Our target is a GNAT family acetyltransferase from Cytophagales: MKTLLKENIYIETASVQDAELLADLQCKMAWETEEYMLDRNTVLQGLQALFNDVSKGIYYKVTHNEQVIGCMLNTFEWSEWRNGYVLWIQSLYIVPEFRAQGLFKLMYQYLQHKVKADNNLMGIRLYVDKTNVKASQVYKAIGMSDEHYTFFEWLNE

We start from this 82-residue minibinder: RSASRRVFGRQLNSLLERKEQGEGKLTSDDLREMADELREASLENGGDEDLAMAFEAIAALADNHDEVDIDEVIDLFRAFLQ

Let's look at the site. The binder's third helix lies across a target loop, Arg99 to Gly102, and a target helix, Lys134 to Ile142, with the target's Lys105 alongside. The binder's second and fourth helices touch the edges. Every structure and outcome here comes from computed predictions, compared with one another, and nothing is measured. Each round changes the best binder so far, the incumbent.

## Round 1

We begin with phenylalanine in place of Ala52 and proline in place of Glu56. Predicted affinity falls sharply. Ala52 rests against the target's Arg99 and Ala100, while Glu56 hydrogen-bonds to its Gly102 backbone. The variant cannot be placed reliably; the ring may crowd that loop, or proline may disrupt the binder's helix.

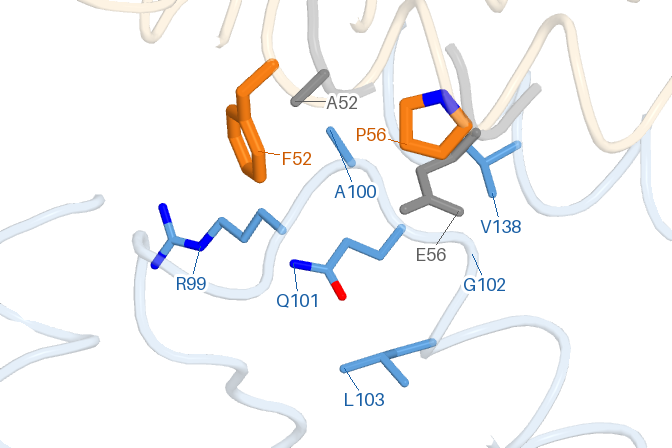
Phe52 and Pro56 by target Arg99, Ala100 and Gly102, with old side chains gray, new ones orange and target residues blue. These views use one predicted model apiece and draw its polar contacts as dashes; only those that persist from model to model count as bonds in the text.

## Round 2

Next come lysine in place of Arg1, lysine in place of Glu56, proline in place of Asp63 and glycine in place of Ala79. This design is predicted to bind far more weakly, with no dependable pose. Proline cannot keep Asp63's salt bridge to target Lys105, and glycine lacks the methyl that meets target Gln137, but we cannot separate the four changes.

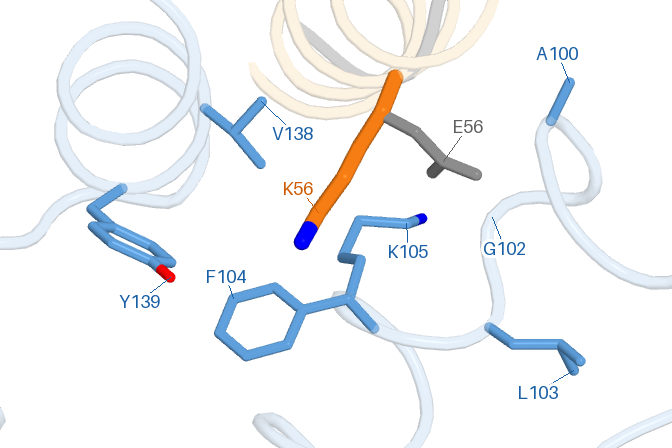
Lys56, laid onto the incumbent's pose, near target Gly102, Lys105 and Val138.

## Round 3

With lysine in place of Leu76 and aspartate in place of Phe80, we expect a much weaker binder. Both original residues lean on target Gln137, and Phe80 also on target Lys134. No clear pose emerges; charges plausibly spoil this nonpolar face of the fourth helix.

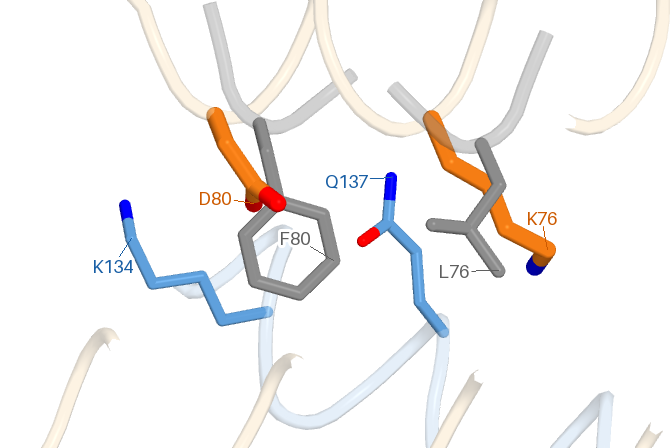
Lys76 and Asp80 beside target Lys134 and Gln137.

## Round 4

Now take histidine in place of Asn64 and leucine in place of Phe80. By the model, binding becomes far less likely, and the placement is uncertain. The cost could lie in Asn64's hydrogen bond to the backbone of target Ala141, Phe80's broad ring, or both.

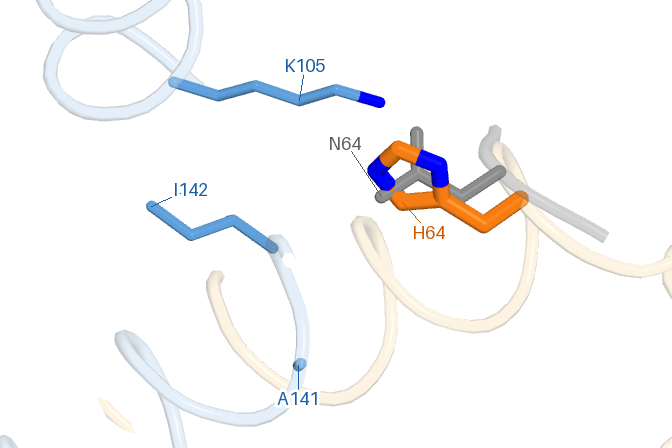
His64 near target Lys105, Ala141 and Ile142.

## Round 5

Here we have phenylalanine in place of Glu49 and serine in place of Asp50. Predicted affinity falls. The new pose is unresolved, but neutral side chains cannot keep the salt bridges from Glu49 to target Arg99 and from Asp50 to target Lys134.

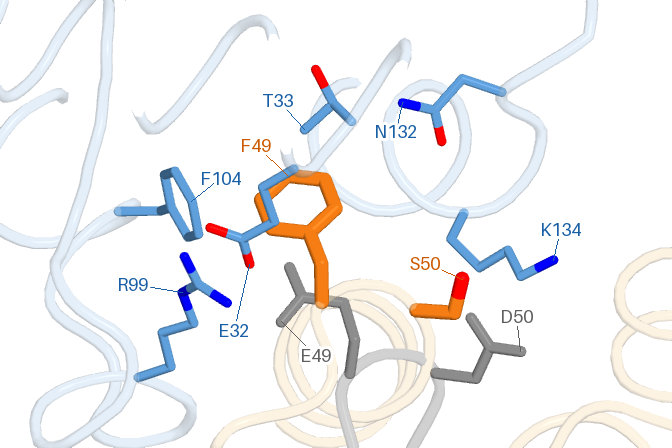
Phe49 and Ser50 with target Glu32, Arg99 and Lys134.

## Round 6

What about glutamate in place of Asp50 and phenylalanine in place of Glu56? Binding is predicted to be much weaker. Position 50 keeps the charge that pairs with target Lys134, whereas phenylalanine cannot make the hydrogen bond to target Gly102. Without a trustworthy pose, we can only suspect the ring.

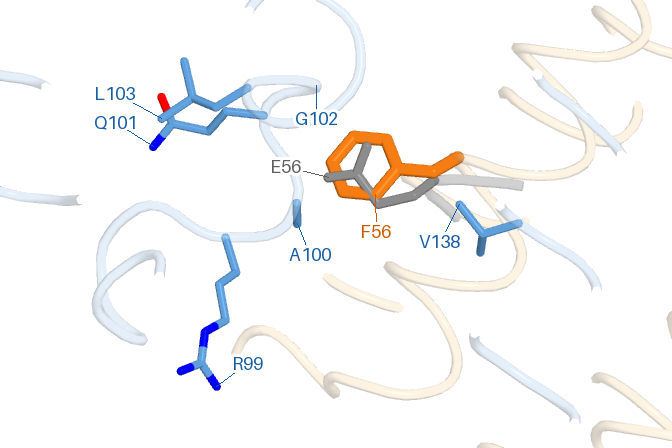
Phe56 near target Ala100, Gly102 and Val138.

## Round 7

Put tryptophan in place of Arg1 and alanine in place of Met53, and predicted affinity drops steeply. Arg1 has no lasting contact, while Met53 nestles among the target's Lys134, Ala135 and Val138. Lost hydrophobic packing seems the likelier cause, though the variant's placement is unclear.

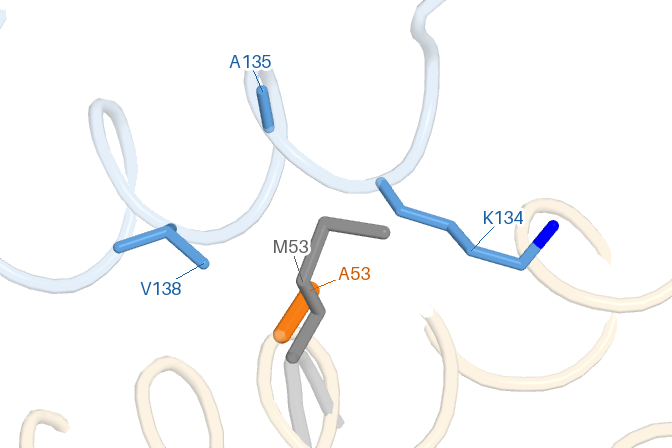
Ala53 facing target Lys134, Ala135 and Val138.

## Round 8

Still on the starting design, we try aspartate in place of Glu56 and aspartate in place of Ala59. The result is predicted to bind far more tightly and becomes the incumbent.

Position 59, previously without a steady partner, forms a salt bridge with target Lys105. The shorter Asp56 stays against target Val138 but gives up the hydrogen bond to target Gly102, and Glu49 loses its bridge to target Arg99. The new charge pair probably outweighs those losses, although neither change is tested alone.

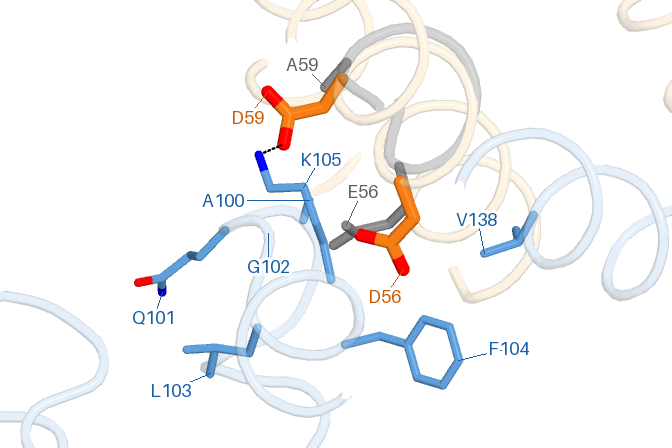
Asp56 and Asp59 with target Gly102, Lys105 and Val138.

## Round 9

With glutamine in place of Asp56 and histidine in place of Ala57, the design is much less likely to bind, by the model. Both outgoing residues sit against target Val138. There is no convincing pose, but larger side chains may not fit where the helices meet.

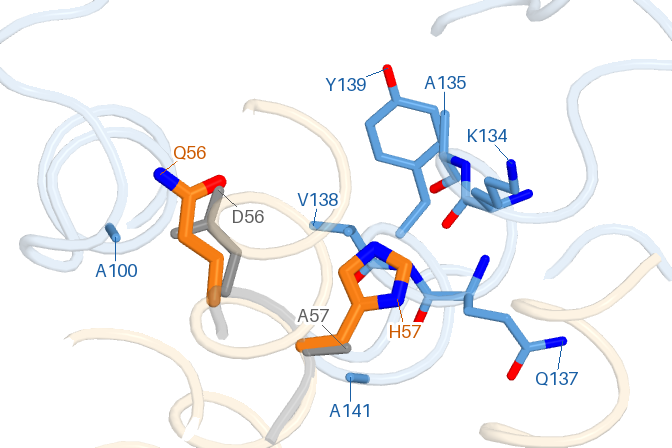
Gln56 and His57, overlaid on the incumbent's pose, near target Gln137 and Val138.

## Round 10

This round brings lysine in place of Glu49, serine in place of Ala52, glutamate in place of Asp59 and isoleucine in place of Leu61. We expect a weaker binder.

Lys49 reaches target Thr33, and Glu59 keeps the bridge to target Lys105. However, Ser52 loses target Ala100, Ile61 only grazes target Ala141, and Asp63 and Leu76 lose their packing against the target's Lys105 and Gln137. That looser fit may explain the decline.

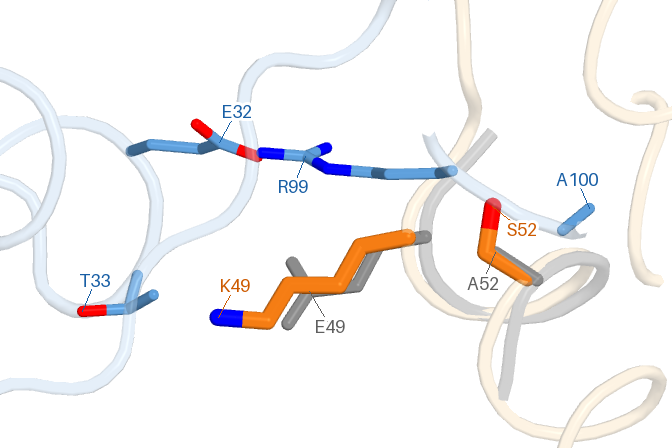
Lys49 and Ser52 beside target Glu32, Thr33, Arg99 and Ala100.

## Round 11

Next, valine in place of Ala3 and arginine in place of Glu49. Predicted affinity rises, and both changes carry forward. Position 3 has no steady contact either way. Glu49 sits near another negative charge, target Glu32, whereas Arg49 is positive and lies against target Thr33. Relief of repulsion is a plausible reason, perhaps masked for round 10's lysine by the accompanying changes.

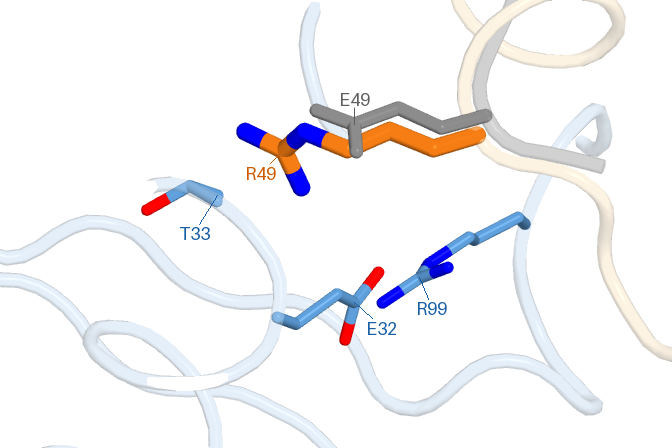
Arg49 with target Glu32, Thr33 and Arg99.

## Round 12

Now consider tyrosine in place of Asp56 and glutamate in place of Ala60. Modelled affinity plunges, and no reliable pose remains. Ala60 tucks against the target's Ala141 and Ile142, a nonpolar patch probably ill suited to a charge. Tyrosine may also be too bulky beside target Val138.

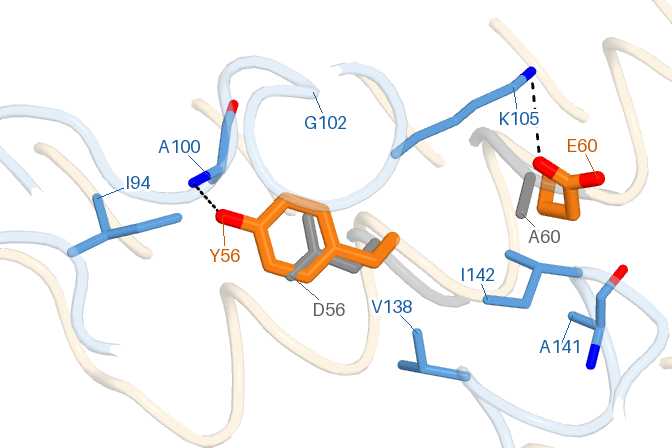
Tyr56 and Glu60 near target Val138, Ala141 and Ile142.

## Round 13

With glutamine in place of Leu43 and threonine in place of Asp63, the design is predicted to bind more tightly and takes over as incumbent. Position 43 only brushes the target loop, before and after. Thr63 trades a salt bridge to target Lys105 for a hydrogen bond, and Asp59 now packs against that lysine too. With Asp59 supplying the charge, a neutral polar neighbour may be enough.

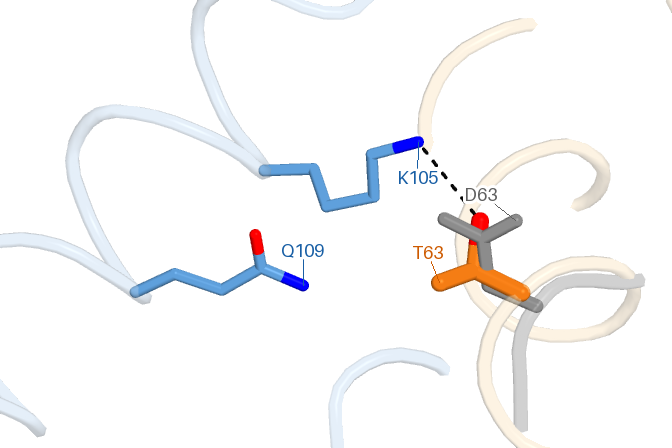
Thr63 beside target Lys105 and Gln109.

## Round 14

We move to tryptophan in place of both Ala57 and Ala79. A far weaker binder is expected. These alanines lie against the target's Val138 and Gln137, respectively. The variant has no settled placement, and such large rings could hold the surfaces apart.

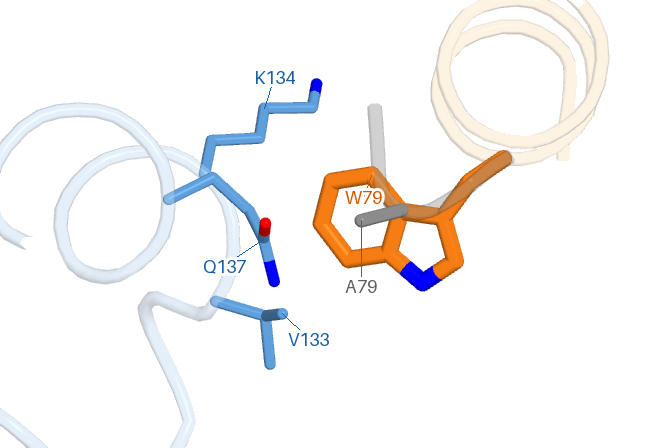
Trp79 near target Val133, Lys134 and Gln137.

## Round 15

Try glutamine in place of Arg39 and arginine in place of Leu61, and predicted affinity falls. Gln39 adds a hydrogen bond to the backbone of target Ala100, and Arg61 still meets target Ala141. The cost may lie elsewhere: Arg49 loses a salt bridge that it makes to target Glu32 in the incumbent, and Asp59 loses its packing against target Lys105.

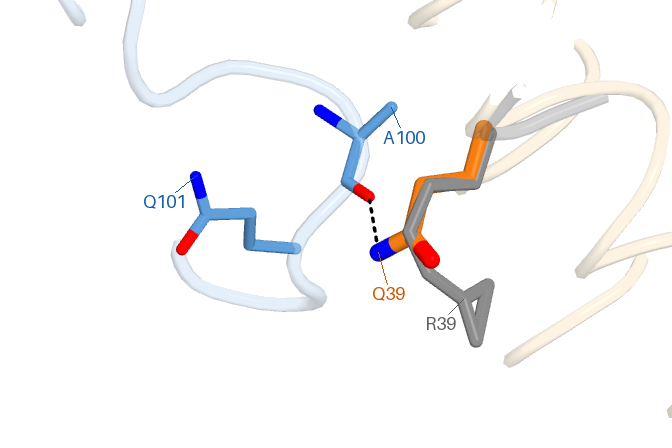
Gln39 beside target Ala100 and Gln101.

## Round 16

Here come isoleucine in place of Gly46, serine in place of Ala52, leucine in place of Asn64 and glutamate in place of Asp75. The model makes binding more likely, so all four stay.

Two glancing contacts become nonpolar packing: Ile46 against the target's Pro96 and Glu97, and Leu64 against its Ile142. Ser52 keeps target Arg99, while Glu75 skims target Gln137 and Leu76 settles back against it. The added packing plausibly offsets the contacts that the binder's Arg39, Gly47 and Asp56 lose, but no single change can claim the gain.

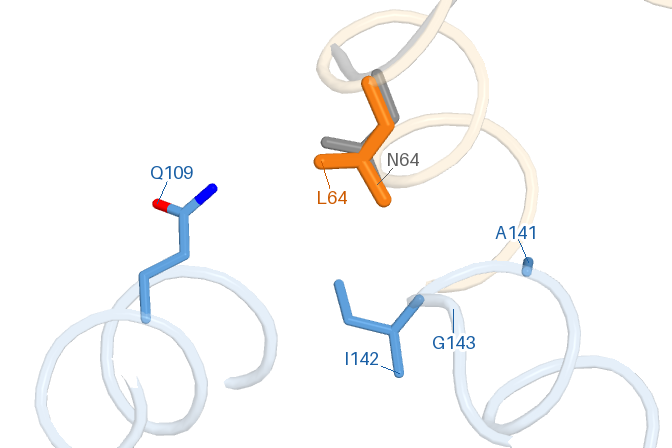
Leu64 near target Gln109, Ala141 and Ile142.

## Round 17

With glutamine in place of Ala57 and glutamate in place of Asp59, predicted binding weakens greatly, and the incumbent stays. The pose is uncertain. Since Glu59 keeps the bridge to target Lys105 in round 10, suspicion falls more on glutamine crowding target Val138.

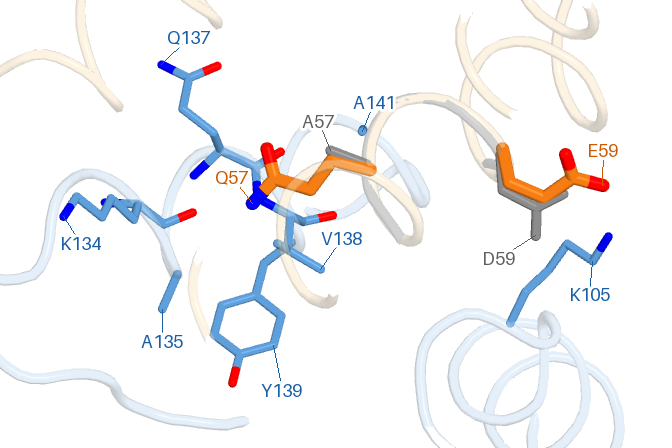
Gln57 and Glu59, laid onto the incumbent's pose, near target Lys105 and Val138.

## What this target wants

The best design comes from round 16 and is predicted to bind far more tightly than the start: RSVSRRVFGRQLNSLLERKEQGEGKLTSDDLREMADELREASQENIGDRDLSMAFDAIDALATLHDEVDIDEVIELFRAFLQ

It carries Val3, Gln43, Ile46, Arg49, Ser52, Asp56, Asp59, Thr63, Leu64 and Glu75, and its interface is modelled with confidence.

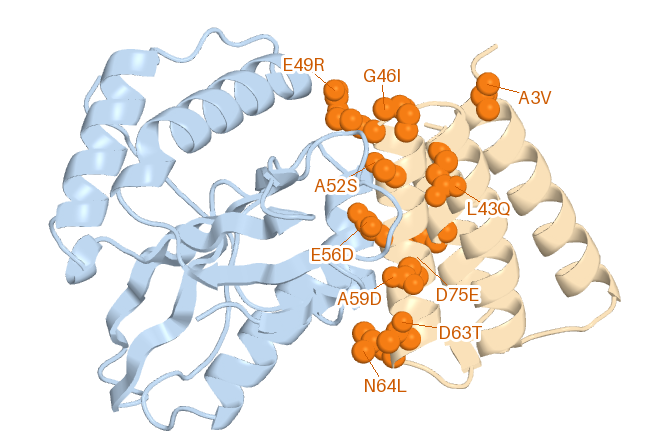
The final complex, with the target pale blue, the binder pale orange and side chains that differ from the start as orange spheres.

So, the predictions favor a close nonpolar fit along the binder's third helix: Met53 and a small Ala57 against target Val138, then Ala60, Leu61 and Leu64 over the target's Ala141 and Ile142. On one flank, the binder's Ile46, Ser52 and Phe55 cover the target loop. On the other, its Leu76, Ala79 and Phe80 cover the target's Gln137 and Lys134.

Around that core, they favor complementary polar groups: Asp50 for target Lys134, Asp59 and Thr63 for target Lys105, and Arg49 by target Glu32.

They disfavor bulk at binder positions 56, 57 and 79, charges at 60, 76 and 80, trimming Met53 or Phe80, and proline in the third helix. Because the changes always come in groups, take each of these preferences as an inference.